Client: The target is a Nudix hydrolase domain-containing protein from the Bacteroidota/Chlorobiota group: MATIYNPEQKMSLPLENDFIPHLAFDSVIFGFSGEKLKILLMEYHNTAWLALPGGFVGKNENLNDAVRRGLQERTGLDKIYLEQFYTFGDLARFKPEIMQTILAANGHQVAAENWMLDRFVSVAYYALINYHEVEPKPDALSDSIAWYDVDALPELILDHSEIVKKALETLKSNIDRKLVSMNLLPPRFTIKELQQVYEAILGEKLRRTTFQRKILSLDILERHEKLYSGKSHKAPFLYSFKGNQMGN

The starting design is a 65-residue minibinder: SREAIIEIVREFLRQFRRRLRPMLKEIGDGKLSPEERRAAIEELARFLEKSGRFLKFLIRMAANA

Predicted structure:
């Protein structure tokens, strides 16, 4: 459902005294359901520019709480486990004319000295979710929010394409742990089903026997009875993740 | 300033080209059903209309600077 921007419900500008200056956050939300890895991007209101959902941290707000609140405000998503992975602070990310244009397109003309036009570092977070189980919704900052294929991403504003690249590297490095903590598979699944998820996220084909040996050696699976589908020979075993809980 | 306006227009053109090219390629490759092709053309039209409004807004903003 597309939410139409209502000028009478235009957001008030964040006041400098309410927020930590020079500190922002951005979230890379990876979505998966079966075959392709996607990320969630917003289109800034009255522009053609795509960006990650982000925000500012309240002066009296814990960082992780701000990131969860910001994601909920920008996208409607809640109960998402967000994990910090990097901080982006290169001088080249400072582009005040881009931020000024975004604010102006939202109906806010601000002076060049406005705090939101200053240089920011961004603390970046990522998550991996089953995107068919959620329905993101835009807020007043965006004309649309949608899932984009990781393999065919459009160009993003500021340094957000670099943030996505680093998030993807981080996801791949932590794939075993992230999959245990996510409900991307049915409660019982075959090794083939698990391998397909790995291949889609890693972006490469894996040899069946090599994958099976690796994944069983991690000791993260519990084996159950064979899957019976009317073909009694070659029926695969079913597995579940041990514990099946968000840890830490 | 004039330098800031030039930078904004450059960013607009960069983003516009990067979004437009895949849309045109999808339509021109001939792999879509008639219904899919029609939907892709409608999406392209919406993108062009939105981009035109945004460019007009940028020009108006520059004229007021």
């Amino acid at each position: 459902m597309a939410t139409i921007y209502n000028p009478e419900q235009k957001m008030s500008l964040p006041l400098e005294n309410d927020f930590i200056p020079h500190l922002a956050f951005d979230s890379v939300i990876f979505g998966f359901s079966g075959e392709k890895l996607k990320i969630l991007l917003m289109e800034y209101h009255n522009t053609a520019w795509l960006a990650l959902p982000g925000g500012f941290v309240g002066k009296n707000e814990n960082l992780n709480d701000a990131v969860r609140r910001g994601l909920q405000e920008r996208t409607g998503l809640d109960k998402i486990y967000l994990e910090q992975f990097y901080t982006f602070g290169d001088l080249a990310r400072f582009k005040p004319e881009i931020m000024q244009t975004i604010l102006a397109a939202n109906g806010h003309q601000v002076a060049a000295e406005n705090w939101m036009l200053d240089r920011f570092v961004s603390v970046a977070y990522y998550a991996l979710i089953n995107y068919h189980e959620v329905e993101p919704k835009p807020d007043a900052l965006s004309d649309s929010i949608a899932w984009y294929d990781v393999d065919a991403l459009p160009e993003l504003i500021l340094d957000h394409s670099e943030i996505v690249k680093k998030a993807l590297e981080t996801l791949k490095s932590n794939i075993d742990r992230k999959l245990v903590s996510m409900n991307l598979l049915p409660p019982r699944f075959t090794i083939k089903e698990l391998q397909q998820v790995y291949e889609a996220i890693l972006g490469e084909k894996l040899r069946r026997t090599t994958f099976q040996r690796k994944i069983l050696s991690l000791d993260i699976l519990e084996r159950h009875e064979k899957l019976y589908s009317g073909k009694s020979h070659k029926a695969p075993f079913l597995y579940s993740f041990k514990g099946n809980q968000m840890g830490n | 300033s004039r330098e800031a306006i030039i930078e904004i227009v450059r960013e607009f053109l960069r983003q516009f080209r990067r979004r437009l090219r895949p849309m045109l390629k999808e339509i021109g490759d001939g792999k879509l059903s008639p219904e899919e092709r029609r939907a892709a053309i409608e999406e392209l039209a919406r993108f062009l209309e939105k981009s035109g409004r945004f460019l007009k807004f940028l020009i108006r903003m520059a004229a007021n600077a």

Where do they meet?

Consultant: The target offers a helical face carrying Glu97, Ile98, Thr101, Ala104 and Ala105, strands carrying Glu43, Trp49, Leu50, Asp143 and Tyr148, and loops from Asn46 to Ala48 and Pro154 to Leu158. The binder lays two helices against this mix of acidic and nonpolar surface. All structures and binding effects here are computed, and none has been tested experimentally.

Client: What happens with Glu7Arg + Gln15Leu, in the binder's first helix?

Consultant: The modelled interface improves greatly. Glu7 sits beside the target's Glu97, acid against acid, whereas arginine forms a salt bridge there. Leu15 gives up glutamine's hydrogen bond to the target's Leu156 backbone but still rests against Trp49 and Glu155, offering the tryptophan ring a greasier partner. Elsewhere, the binder's Phe47 picks up Ala48, while its Glu11 loses Trp49, Phe54 loses Ala48 and Met61 slips back from Thr101. Either swap could explain the gain, and both carry forward in the best design so far.

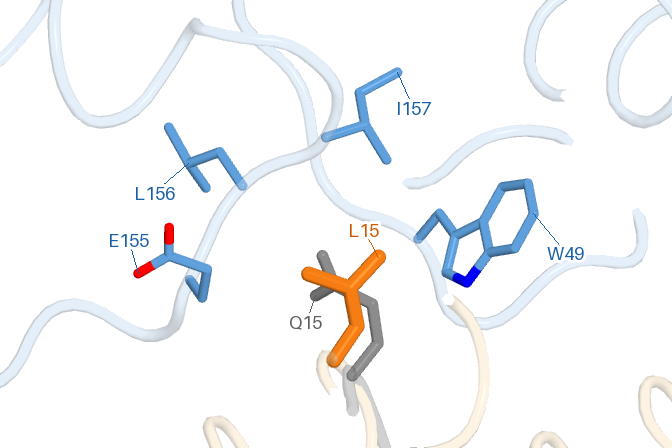
Gln15Leu near the target's Trp49, Glu155, Leu156 and Ile157, with the old side chain gray, the new one orange and target residues blue. Each close-up shows one of several predicted models, with close polar atoms joined by dashes; the description keeps to bonds found in a majority of the models.

Client: How about Phe47Leu + Lys50Asn, in the second helix?

Consultant: The modelled interface deteriorates sharply, and the mutant has no reliable placement on the target. Phe47 leans on the target's Ala48, while Lys50 pairs with Glu43 and Asp143 and hydrogen-bonds to the Thr47 backbone. Short, neutral asparagine cannot make those salt bridges, which is a plausible cause, though the smaller side chain at 47 may share the blame.

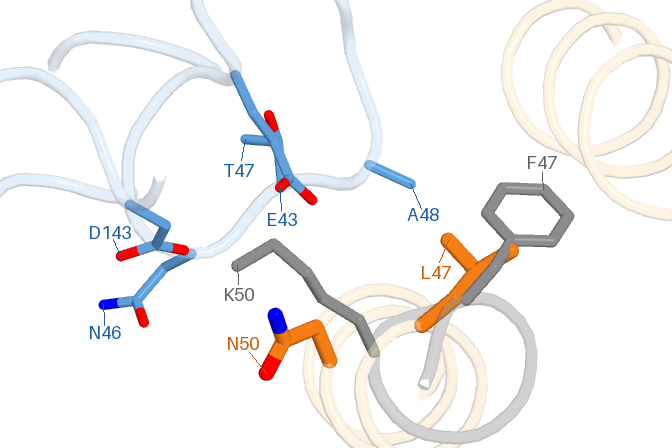
Lys50Asn and Phe47Leu beside the target's Glu43, Asn46, Thr47, Ala48 and Asp143.

Client: And Arg19Leu + Phe57Tyr, one in each helix?

Consultant: This mutant brings a large deterioration in the modelled interface, leaving its position uncertain. Arg19 forms a salt bridge with the target's Glu43, hydrogen-bonds to the Ala48 backbone and lies along Leu50 and Pro154. Leucine could supply only the nonpolar part. Tyrosine, meanwhile, adds a hydroxyl to a ring that meets the target's nonpolar Ala104 and Ala105. The two effects cannot be separated.

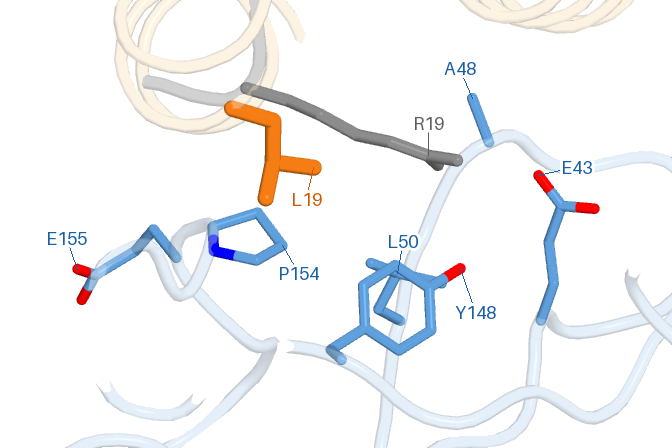
Arg19Leu, with the mutant laid onto the earlier design's pose, near the target's Glu43, Ala48, Leu50, Tyr148, Pro154 and Glu155.

Client: What does Arg7Glu + Lys50Asn do?

Consultant: The modelled interface deteriorates badly, with no dependable docking. Position 7 again presents an acid to the target's Glu97, and position 50 loses the charge that engages Glu43 and Asp143. Removing positive charge opposite these acids probably hurts, but the pair does not reveal each swap's share.

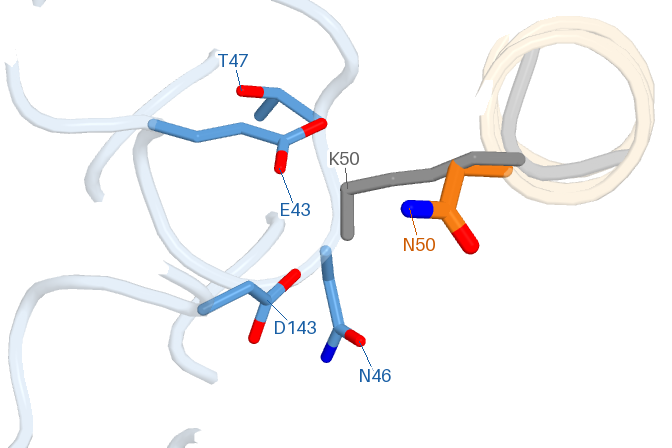
Lys50Asn near the target's Glu43, Asn46, Thr47 and Asp143.

Client: What about Arg14Glu alone?

Consultant: A steep deterioration of the modelled interface follows, and no convincing arrangement emerges. The binder's Arg14 is near the target's like-charged Lys95, so reversing its charge might look attractive. But it also forms a salt bridge with Glu155, which glutamate would turn into a repulsion. That acidic partner appears to matter more than the nearby lysine.

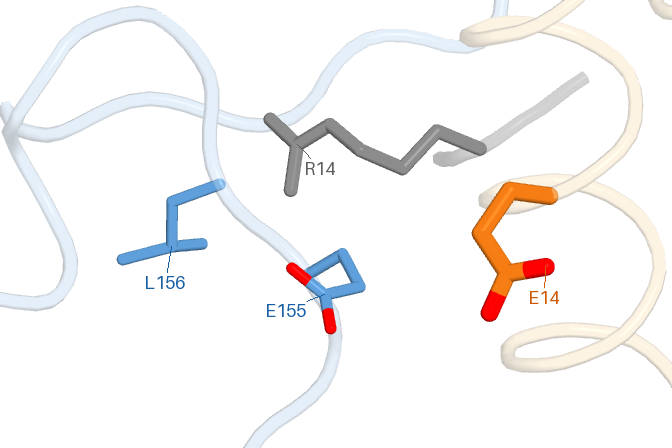
Arg14Glu beside the target's Glu155 and Leu156.

Client: How does Glu11Asp + Arg19Met fare?

Consultant: The modelled interface deteriorates heavily, and the binder's placement becomes unreliable. Glu11 touches the target's Ile98, and aspartate has one carbon less with which to reach it. Methionine keeps much of Arg19's length but cannot replace its salt bridge to Glu43 or its hydrogen bond to Ala48. Either loss could contribute.

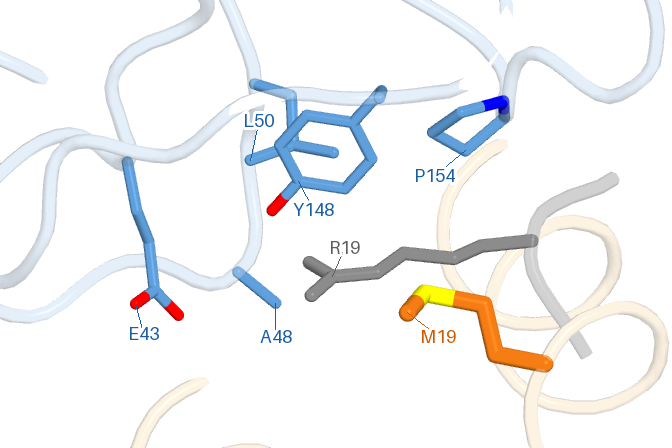
Arg19Met among the target's Glu43, Ala48, Leu50, Tyr148 and Pro154.

Client: What comes of Ser51Ala, in the second helix?

Consultant: It makes the modelled interface deteriorate markedly, with no trustworthy fit. Ser51 only grazes the target's Ala48, and alanine merely removes its hydroxyl. The contacts do not explain so large an effect.

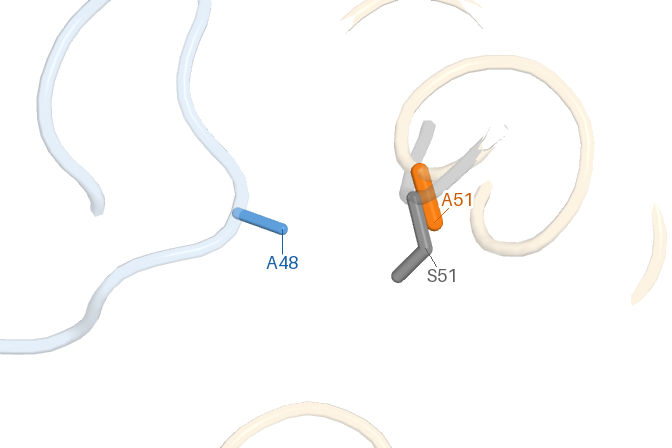
Ser51Ala next to the target's Ala48.

Client: And Ile6Arg, early in the first helix?

Consultant: The modelled interface is essentially unchanged. Neither isoleucine nor arginine keeps in touch with the target here, so added positive charge seems of little use without a partner. The best design so far retains Ile6.

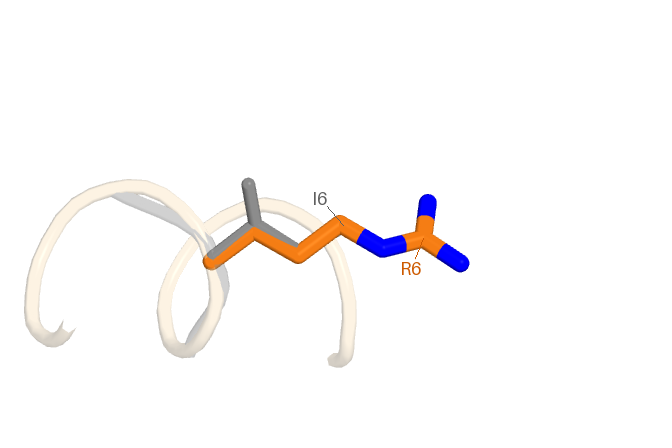
Ile6Arg, with no target residue close enough to be drawn.

Client: What happens with Arg19His?

Consultant: The modelled interface deteriorates severely, and the mutant finds no well-defined position. Histidine is shorter and mostly uncharged, so it probably cannot lie along the target's Leu50 and Pro154 while engaging Glu43 and the Ala48 backbone. This swap isolates position 19, and fits the leucine and methionine mutants in suggesting that arginine's reach and charged tip are needed together.

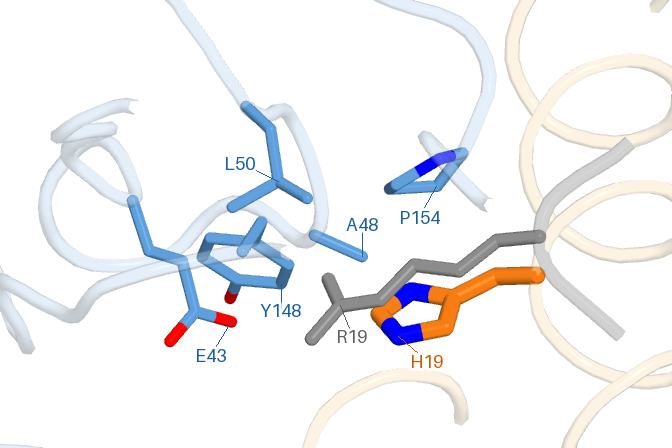
Arg19His near the target's Glu43, Ala48, Leu50, Tyr148 and Pro154.

Client: How about Ile8Val, in the first helix?

Consultant: Here the modelled interface improves. Isoleucine contacts the target's Glu97, while valine keeps that contact and also meets Thr101. Since valine is smaller by one carbon, it may let the binder settle closer to the target's helix. Val8 joins the best design so far.

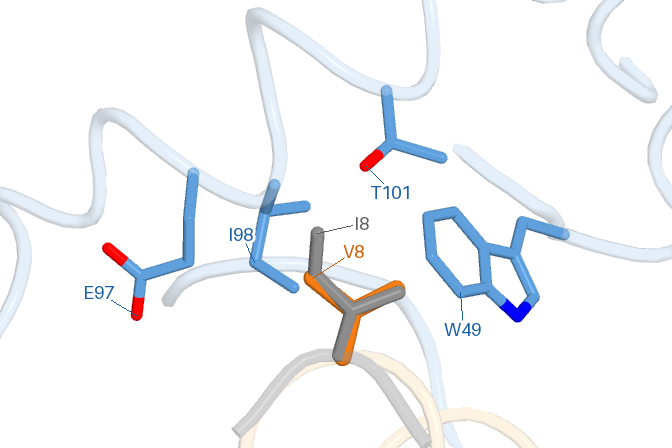
Ile8Val beside the target's Trp49, Glu97, Ile98 and Thr101.

Client: And Met61Arg, near the end of the second helix?

Consultant: The modelled interface deteriorates substantially. Methionine just brushes the target's Thr101, whereas arginine rests against Ala104 and forms no salt bridge. An unpaired charge beside a nonpolar patch may be costly, though the contacts alone hardly account for the size of the drop.

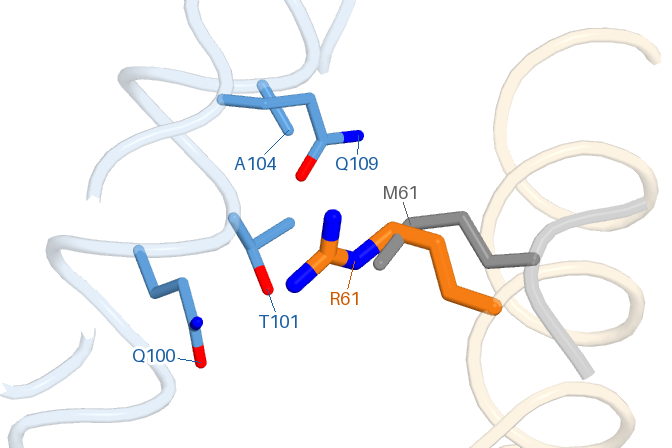
Met61Arg near the target's Gln100, Thr101, Ala104 and Gln109.

Client: What does Arg18Ser do, in the first helix?

Consultant: It improves the modelled interface. Arg18 forms a salt bridge with the target's Glu155, while serine stays against that residue and hydrogen-bonds to its backbone. The binder's Leu15 also gains contact with Leu156, although Lys50 loses its hydrogen bond to Thr47. With Arg14 already pairing with Glu155, a small polar side chain may be more useful here, allowing a snugger fit to the loop. Ser18 carries forward.

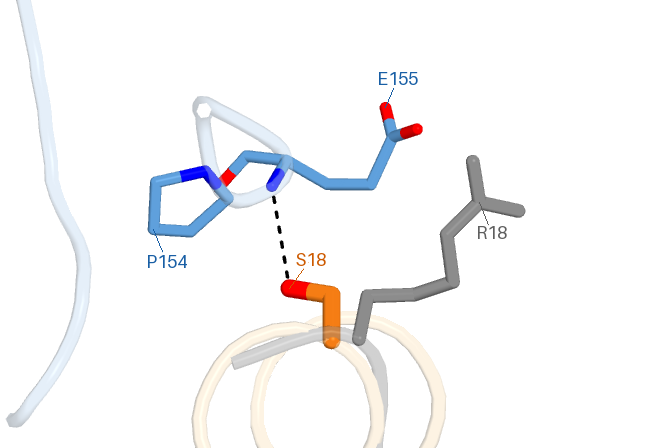
Arg18Ser next to the target's Pro154 and Glu155.

Client: What about Ile5Met?

Consultant: There is no appreciable change in the modelled interface. This first-helix position makes no lasting target contact with either nonpolar side chain, so Ile5 stays.

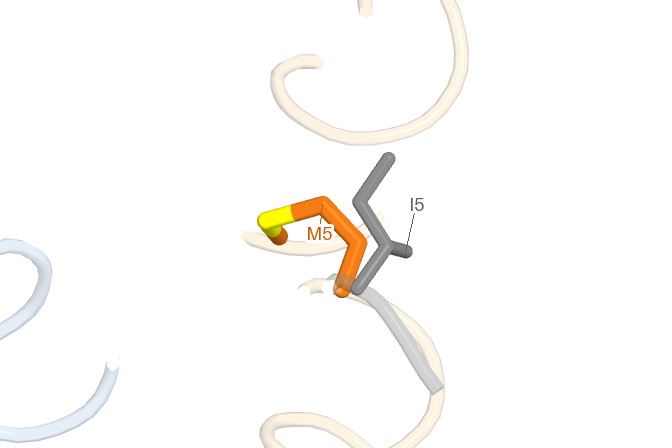
Ile5Met, with no target residue near enough to show.

Client: How does Phe54His fare, in the second helix?

Consultant: The modelled interface deteriorates drastically, and the docking is no longer credible. Phe54 nestles against the target's Thr47, Trp49 and Thr101, linking its loop, strand and helix. Histidine's smaller, more polar ring probably fills that space poorly and is harder to shield from water.

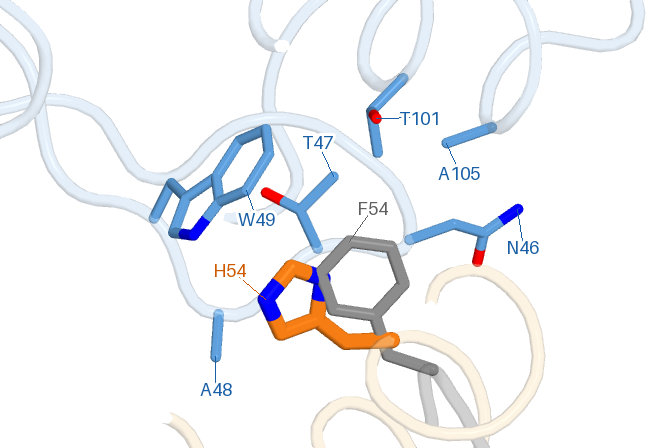
Phe54His among the target's Asn46, Thr47, Ala48, Trp49, Thr101 and Ala105.

Client: And Leu13Glu, in the first helix?

Consultant: The modelled interface holds about level. Neither side chain steadily engages the target, which may be why an acid is tolerated here but not at neighboring position 14. Leu13 is kept.

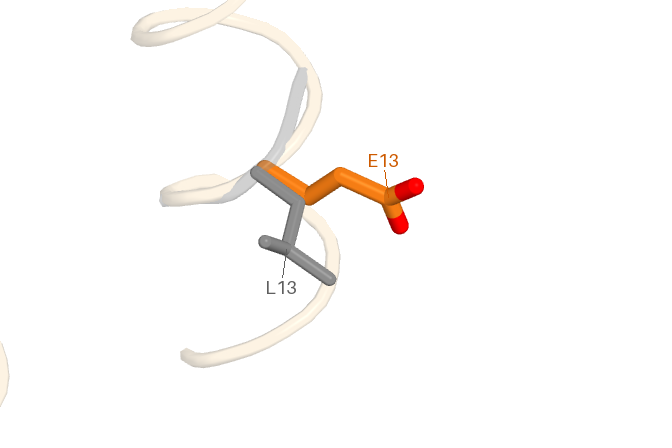
Leu13Glu, with no target residue within drawing distance.

Client: What comes of Gly28Ala, further along that helix?

Consultant: It leaves the modelled interface much as it is. Alanine generally suits helices better than glycine, but neither has a persistent target contact here, and the swap is not adopted.

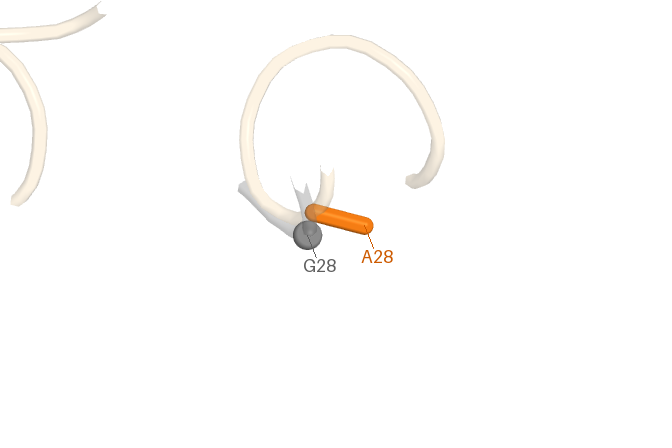
Gly28Ala, with no target residue close enough to appear.

Client: Which design comes out best overall?

Consultant: The one with Glu7Arg + Ile8Val + Gln15Leu + Arg18Ser, whose modelled interface improves greatly over the start and is confidently predicted: SREAIIRVVREFLRLFRSRLRPMLKEIGDGKLSPEERRAAIEELARFLEKSGRFLKFLIRMAANA

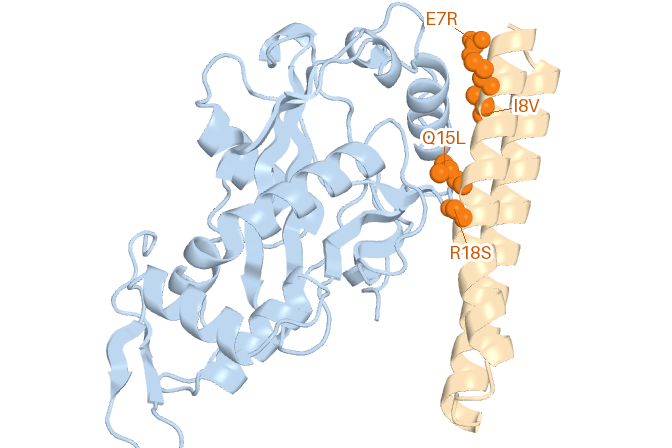
The whole final complex, with the target pale blue, the binder pale orange and the side chains that differ from the start as orange spheres.

Client: So what does this target want from a binder?

Consultant: The predictions favor positive side chains placed directly opposite its acids: Arg7 at Glu97, Arg14 at Glu155, Arg19 at Glu43, and Lys50 at Glu43 and Asp143. Single swaps support Arg14 and Arg19, while the evidence for Arg7 and Lys50 comes from paired swaps.

They also favor nonpolar contact around the target's Trp49 and Thr101, from the binder's Phe54, Leu15 and compact Val8, with a small hydrogen-bonding serine at 18 against the Glu155 backbone. The binder's Glu11 on Ile98, Phe47 on Ala48 and Phe57 on Ala104 and Ala105 complete the interface, though their individual worth is unresolved.

The predictions argue against an acid at binder position 14, removing arginine at 19, histidine at 54, arginine at 61 and, for unclear reasons, alanine at 51. The swaps at 5, 6, 13 and 28, which lack steady target contact, make little predicted difference.